A tyrosine in a loop, flanked in sequence by an arginine and a proline, marks this site on bacterial alkyl hydroperoxide reductase C. Its ring offers a broad hydrophobic face among many charged side chains.

Target sequence: MKYWLVALLIYSLPLQALQLGDAAPDFEAETTMGAVHLDHWRKDHWVVLFSHPASFTPVCTTELAAVERLQGAFEKRNVRPLALAVSPLGDLKKWLDDIEESQGVRPSFPVISDQSRNISTRYGMMHPRSNNVTTVRSVFIIDPRGRIRLKIDYPPSIGRNFDEILRAIDALQTSYRYPVLTPADWQPGDNAIISPKLSDGDSKALFPDQEEAILPYLKYTPLP

Starting minibinder, 64 residues: SELNFNTDGMTIEEVEAVIAVMERLLKKLMGSGDDSVENVNIINFLKQALKIYRKKLAELKAAQ

The predicted pose of the binder on its target:
């Protein structure tokens, strides 16, 4: 009985979904910009991995163009955008021509050809009850230490707001640099909340310009 | 990018007090066994901040 229960648990254990703080699974992939090996390609950058359901589709076309228009904003933040679609590489390259012609910009960031769906499946981007052939619109934000810090899944019917993705990156980078949290509706330049892991005395030593505490666990500080 | 602390006008005693806080916190967090992303981020913050404050302390002592 004990031996059989152990054997059944081993064979029946579900694959665990990726969680925040997990190491982003490494992969090597063909892209529109050549081969990418994620851990080497990331180096000391942040990565935003975007899944797109398929090439030659309307929402995806507008999104790749929007990301290309924001390349300067990503670069300023030390972020490398990396797109993914479950399409053959040849189709992706032809699709870039359609994007350039219709949108006035050509994606210069890598678009992964995940024809095998190995990466999409490993990252949990395949949601069978949403679409059983292609991905949902996933976003993964990966920090320079290779850790997943944010993940968001959008249904195929909704185009993503990349200004909000940039704001979320700004918030993540703020808490990456300083022992602080961002409050609800935080915008870059707003005061931040001092981490409640710091004692009152330690917080005053580290953040001498902090505002009067609102609550014992709610103390705001400007950041430089 | 660099952390930015305003150390202007600090005395040797004030800088030493902040360094003592940072050193105690760093020892506590590194010894905790907590490998969460938040804990690692605070550890890295303290290491960078100590570098800045130790540099300031050395400058102030050299000017005595």
């Amino acid at each position: 009985m004990k031996y059989w229960l152990v054997a059944l648990l081993i064979y029946s254990l579900p694959l665990q979904a990726l969680q925040l703080g997990d190491a982003a699974p490494d992969f090597e992939a063909e892209t529109t910009m050549g081969a990418v090996h994620l851990d080497h390609w990331r180096k000391d950058h942040w990565v935003v991995l975007f899944s797109h359901p398929a090439s030659f589709t309307p929402v995806c076309t507008t999104e790749l163009a929007a990301v290309e228009r924001l390349q300067g904003a990503f670069e300023k933040r030390n972020v490398r955008p990396l797109a993914l679609a479950v399409s053959p590489l040849g189709d992706l390259k032809k699709w870039l021509d359609d994007i350039e012609e219709s949108q006035g910009v050509r994606p210069s960031f890598p678009v992964i050809s995940d024809q095998s769906r190995n990466i999409s499946t490993r990252y949990g981007m395949m949601h069978p009850r949403s679409n059983n052939v292609t991905t949902v619109r996933s976003v993964f934000i990966i920090d320079p230490r290779g850790r997943i810090r944010l993940k968001i899944d959008y249904p195929p019917s909704i185009g993503r707001n990349f200004d909000e993705i940039l704001r979320a990156i700004d918030a993540l980078q703020t808490s990456y640099r300083y022992p602080v949290l961002t409050p609800a509706d935080w915008q870059p330049g707003d005061n931040a909340i001092i981490s409640p892991k710091l004692s009152d005395g330690d917080s005053k030593a580290l953040f001498p310009d902090q505002e009067e505490a609102i609550l014992p666990y709610l103390k705001y500080t400007p950041l430089p | 990018s660099e952390l930015n602390f305003n150390t202007d006008g600090m005395t040797i005693e004030e800088v030493e007090a902040v360094i003592a806080v940072m050193e105690r916190l760093l020892k506590k967090l590194m010894g905790s066994g907590d490998d969460s992303v938040e804990n690692v981020n605070i550890i890295n913050f303290l290491k960078q901040a100590l570098k800045i404050y130790r540099k300031k302390l050395a400058e102030l002592k050299a000017a005595q």

All structures and binding outcomes here are computed predictions, not laboratory measurements.

That tyrosine is the target's Tyr178, and the binder meets it with Leu3, from its opening loop, and Phe45, from its second helix. This helix also faces the target's Arg145, Arg147, Arg149 and Lys197, while the first helix lies against the target's Asp202, Ala205 and Leu206. Each design is made from the best so far, called the reference, and compared with it.

The first design changes asparagine 41 to aspartate in the second helix, and it scores above the starting sequence. The asparagine hydrogen-bonds to the target's Arg145 and rests on Tyr176. Aspartate, nearly the same shape, keeps the tyrosine contact and forms salt bridges with the target's Arg145 and Arg149, so charge pairing probably explains the gain. The binder's Ser1 and Asn4 also gain backbone hydrogen bonds to the target's Arg177 and Tyr178. This design becomes the reference.

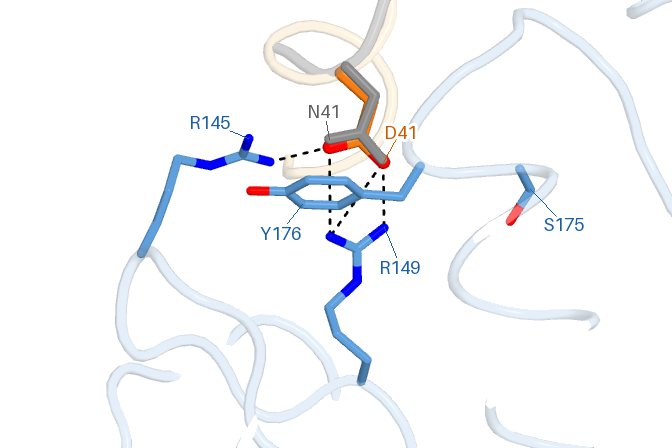
Asparagine 41 to aspartate, with the old side chain gray, the new one orange, and target Arg145, Arg149 and Tyr176 blue. In every panel, a dashed line is a polar contact in that particular model; the discussion ignores those that don't recur across predictions.

Next door, isoleucine 42 to methionine leaves predicted binding about the same. Isoleucine only grazes the target's Pro179 and Lys197, whereas the longer, flexible methionine settles against Pro179 and Leu198. The closer fit brings no clear benefit here, and the reference keeps isoleucine.

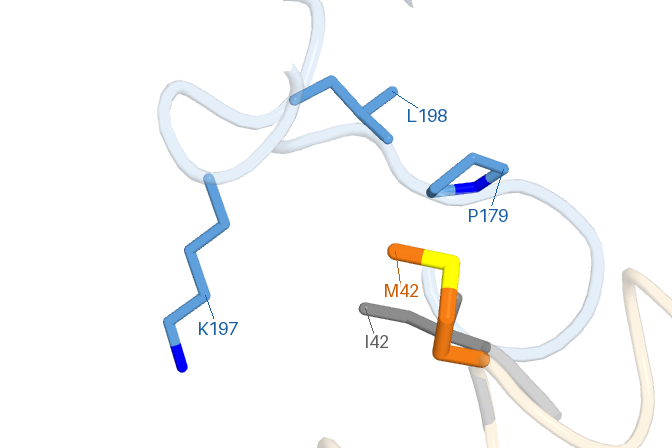
Isoleucine 42 to methionine, beside target Pro179, Lys197 and Leu198.

Changing phenylalanine 5 to isoleucine in the opening loop and valine 37 to proline in the second helix is expected to hurt. Position 5 loses its faint contact with the target's Leu206 and Pro224. Proline still meets the target's Gly21 and Arg149 but leaves Arg147, and the binder's Glu38 loses its salt bridge to the target's Lys197. Proline's rigid backbone may disturb the helix, though neither change is tested alone.

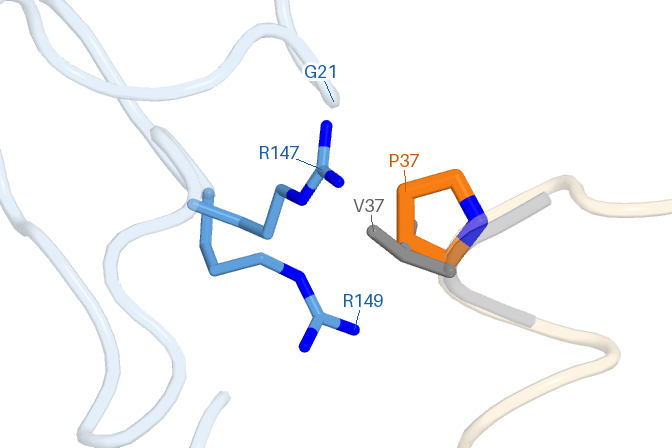
Valine 37 to proline, with target Gly21, Arg147 and Arg149.

A design with two loop changes, asparagine 4 to threonine and aspartate 34 to tyrosine, scores below the reference. Threonine keeps the backbone hydrogen bond to the target's Tyr178 but no longer rests on Pro224. Tyr34 finds no lasting partner, where aspartate lay at the edge of the target's Lys197. The binder's Asn39 gains a hydrogen bond to that lysine, apparently too little to make up for the lost packing or negative charge.

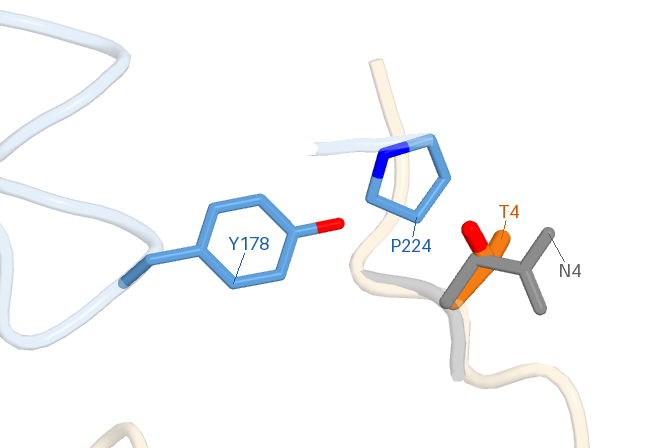
Asparagine 4 to threonine, near target Tyr178 and Pro224.

With aspartate 41 to methionine and isoleucine 42 to alanine, the binder is predicted to bind far worse. It cannot be placed reliably on the target, so its new contacts are unknown. Methionine has no charge to offer the target's Arg145 and Arg149, and alanine has less reach toward Pro179; either could contribute.

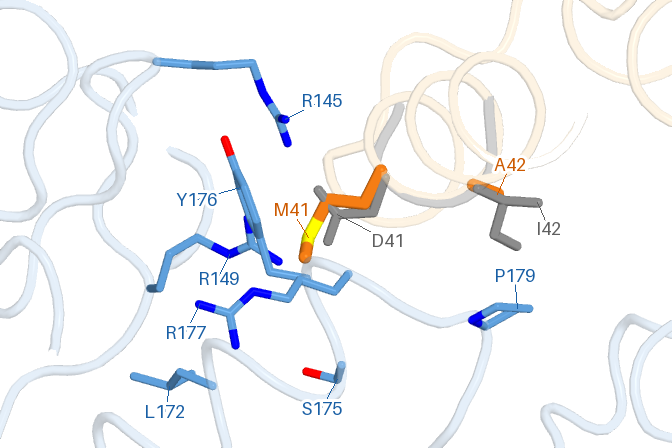
Aspartate 41 to methionine and isoleucine 42 to alanine, laid onto the reference pose, with target Arg145, Arg149, Tyr176 and Pro179.

Combining asparagine 4 to lysine, phenylalanine 5 to isoleucine and leucine 29 to phenylalanine gives a design that is superior by the score. Lys4 preserves both the backbone bond to the target's Tyr178 and the contact with Pro224. Ile5 again has no stable partner, while Phe29, in the first helix, just reaches the target's Lys197, which leucine did not. These small differences do not explain the gain. All three changes pass into the new reference.

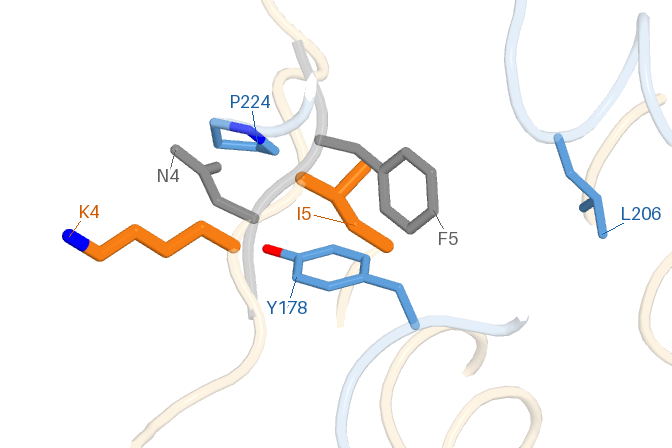
Asparagine 4 to lysine and phenylalanine 5 to isoleucine, with target Tyr178, Leu206 and Pro224.

In the second helix, valine 37 to aspartate with glutamate 38 to tryptophan is inferior by the score. Asp37 forms a salt bridge with the target's Arg149 but gives up valine's contacts with Gly21 and Arg147. Trp38 spreads over the target's Leu181, Pro196 and Lys197, at the cost of the salt bridge to that lysine. The new interactions seem to be worth less than those they replace.

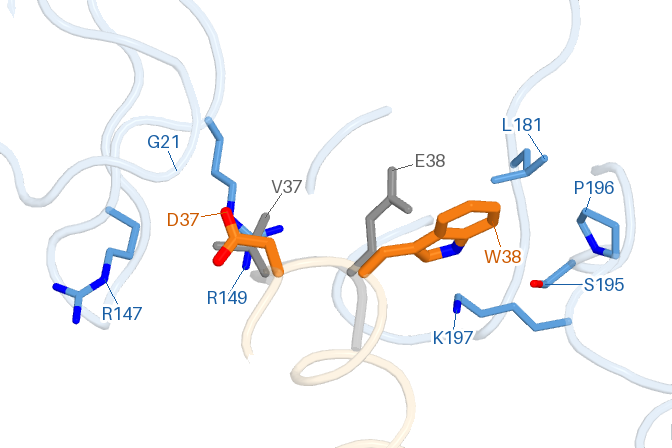
Valine 37 to aspartate and glutamate 38 to tryptophan, with target Gly21, Arg147, Arg149, Leu181, Pro196 and Lys197.

Valine 18 to isoleucine and asparagine 44 to glutamate, one in each helix, together score about level with the reference. Ile18 turns a glancing contact with the target's Ala205 into packing against Ala205 and Leu206, but the binder's Val21 loses touch with the target's Asp202, perhaps cancelling the benefit. Glu44, like the asparagine, only skims the target's Arg145. Neither change is kept.

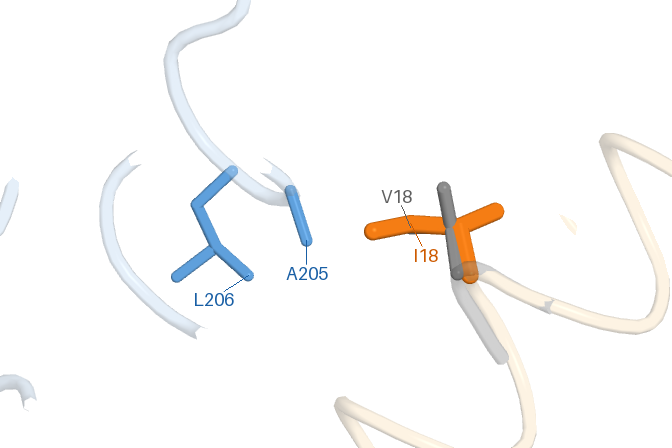
Valine 18 to isoleucine, beside target Ala205 and Leu206.

The design carrying glutamate 2 to arginine, glutamate 38 to aspartate and phenylalanine 45 to arginine scores far below the reference. No dependable complex emerges, so only the old contacts offer clues. Phe45 sits among the target's Tyr178, Pro179 and Leu206, a hydrophobic patch likely to suit arginine poorly. The shorter Asp38 may also fall short of the target's Lys197, and Arg2 could be repelled by the target's Arg177.

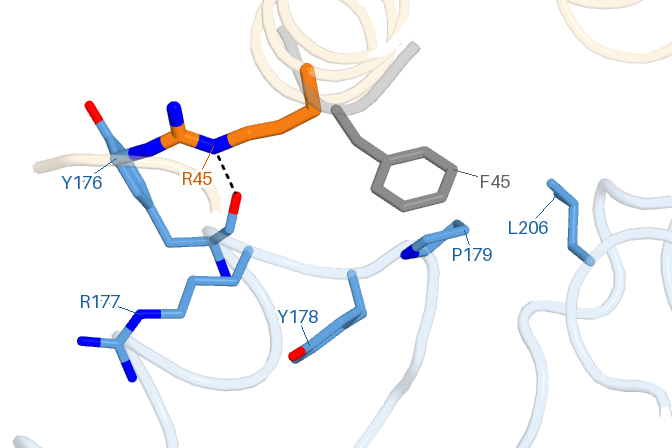
Phenylalanine 45 to arginine, with target Tyr178, Pro179 and Leu206.

Lysine 4 to tyrosine, leucine 25 to asparagine and valine 37 to tyrosine are jointly expected to hurt. Tyr4 makes the same contacts as lysine. In the first helix, Asn25 trades leucine's packing against the target's Asp202 and Leu206 for a hydrogen bond to Asp202. The bulky Tyr37 keeps the target's Gly21 and Arg149 but exchanges Arg147 for Leu20. The altered packing at position 25 or 37 is a plausible cause.

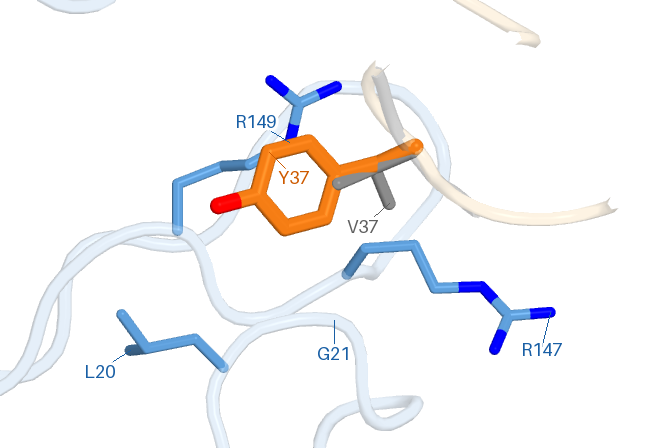
Valine 37 to tyrosine, among target Leu20, Gly21, Arg147 and Arg149.

On its own, leucine 25 to histidine yields a design predicted to bind far worse. Histidine lies against the target's Asp202 and hydrogen-bonds to it, but the contact with Leu206 disappears. As with asparagine, a polar group replaces a hydrophobic one, suggesting that a hydrogen bond, which must compete with water, is a poor substitute for leucine's fit here.

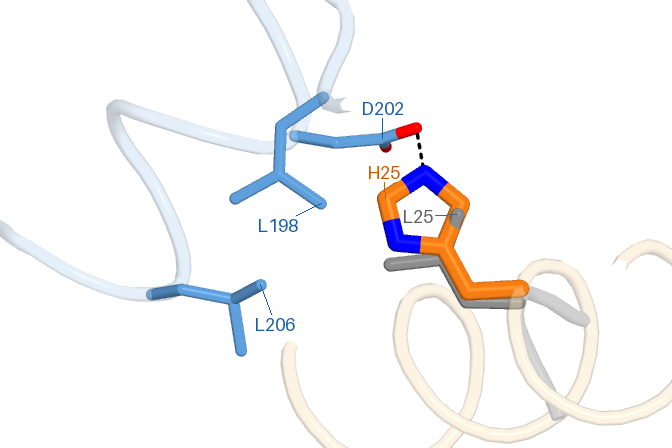
Leucine 25 to histidine, with target Leu198, Asp202 and Leu206.

Changing serine 1 to glutamate, valine 21 to lysine and aspartate 41 to tryptophan is expected to hurt greatly. The binder's placement becomes too uncertain to read. In the reference, Ser1 makes a backbone bond to the target's Arg177, Val21 fits against the target's Asp202 and Ala205, and Asp41 pairs with the target's Arg149. Tryptophan removes that charge and adds bulk, though the other changes may share the blame.

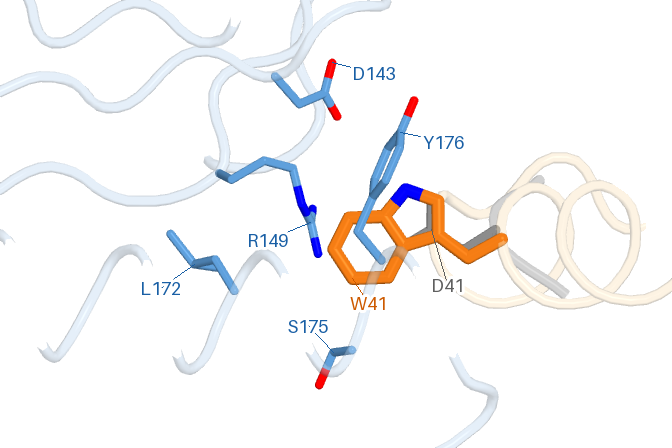
Aspartate 41 to tryptophan, with target Asp143, Arg149 and Tyr176.

Methionine 22 to isoleucine, together with isoleucine 42 to methionine, scores above the reference. In the first helix, Ile22 retains methionine's contact with the target's Leu206. Position 42 shifts from the target's Lys197 to Pro179 and Leu198, natural partners for a hydrophobic chain. Because Met42 alone made little difference earlier, the gain may come from Ile22, from the pair, or from the changed background. Both are carried forward.

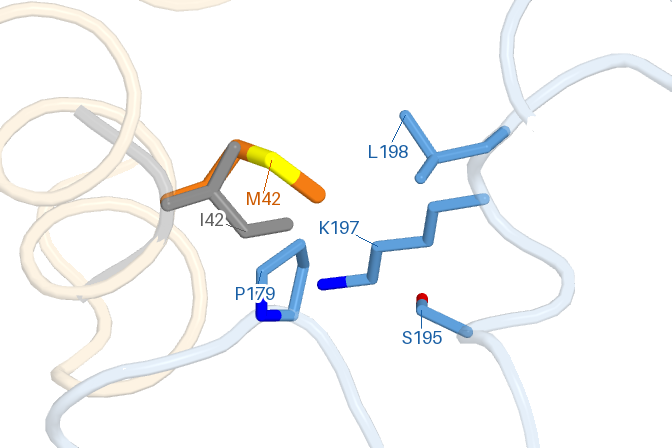
Isoleucine 42 to methionine, with target Pro179, Ser195, Lys197 and Leu198.

A design with lysine 4 to glycine, leucine 25 to glycine and glutamate 38 to aspartate is predicted to bind worse than this new reference. Gly4 loses its backbone bond and only brushes the target's Tyr178 and Pro224. Gly25 no longer reaches the target's Asp202, and Asp38 makes no salt bridge to the target's Lys197. The binder's Leu3 gains a backbone bond to Tyr178 and its Phe29 closes in on Lys197, but these adjustments appear not to offset the shortened side chains.

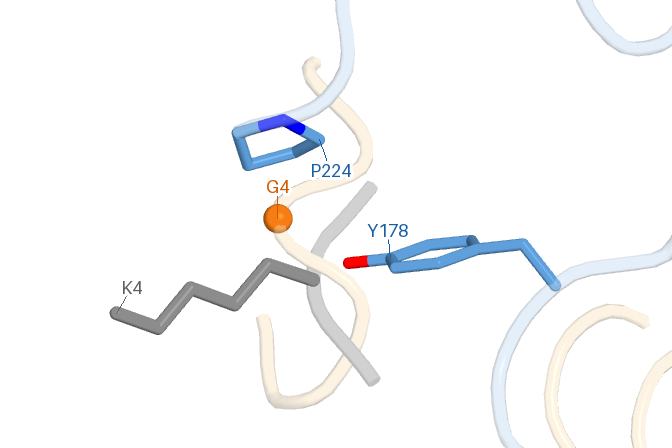
Lysine 4 to glycine, near target Tyr178 and Pro224.

Valine 40 to alanine, in the second helix, is expected neither to help nor to hurt. Both residues make only marginal contact with the target's Arg145, so valine's extra methyl groups probably add little. The reference stands.

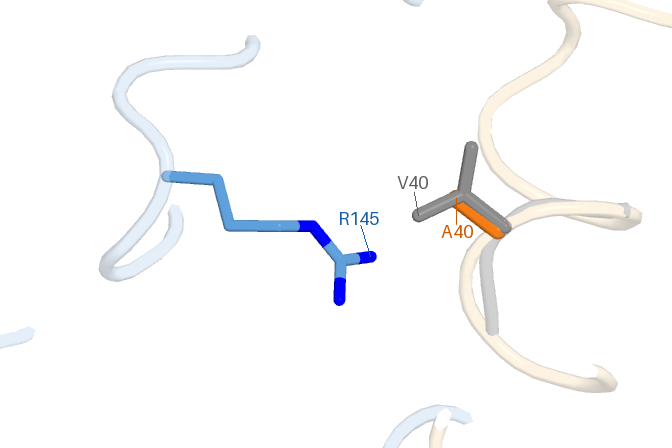
Valine 40 to alanine, beside target Arg145.

The best design overall is the one that adds Ile22 and Met42 to the earlier Lys4, Ile5, Phe29 and Asp41. It is predicted to bind far better than the start, with a confidently modelled interface.

Its sequence: SELKINTDGMTIEEVEAVIAVIERLLKKFMGSGDDSVENVDMINFLKQALKIYRKKLAELKAAQ

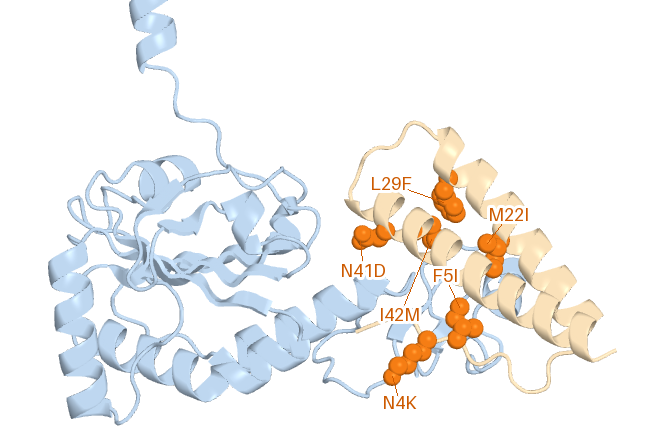
The whole final complex, with the target pale blue, the binder pale orange and side chains that differ from the start as orange spheres.

The predictions favor a binder that meets this target's basic residues with well-placed acids: aspartate at 41 for Arg145 and Arg149, and glutamate at 38 for Lys197. They favor hydrophobic side chains around these, with phenylalanine at 45 on the target's Tyr178, Pro179 and Leu206, methionine at 42 on Pro179 and Leu198, and a compact valine at 37 beside Gly21 and Arg147. In the binder's first helix, Val21, Ile22 and Leu25 cover the target's Asp202, Ala205 and Leu206, while Arg24 pairs with that aspartate. The opening loop supplies backbone hydrogen bonds to the target's Arg177 and Tyr178, with Lys4 reaching the target's Pro224.

The clearest thing to avoid is a polar replacement for Leu25, histidine in particular. Evidence from combined changes also argues against removing the acid at 41, shortening or replacing Glu38, putting arginine at 45, and placing proline, aspartate or tyrosine at 37.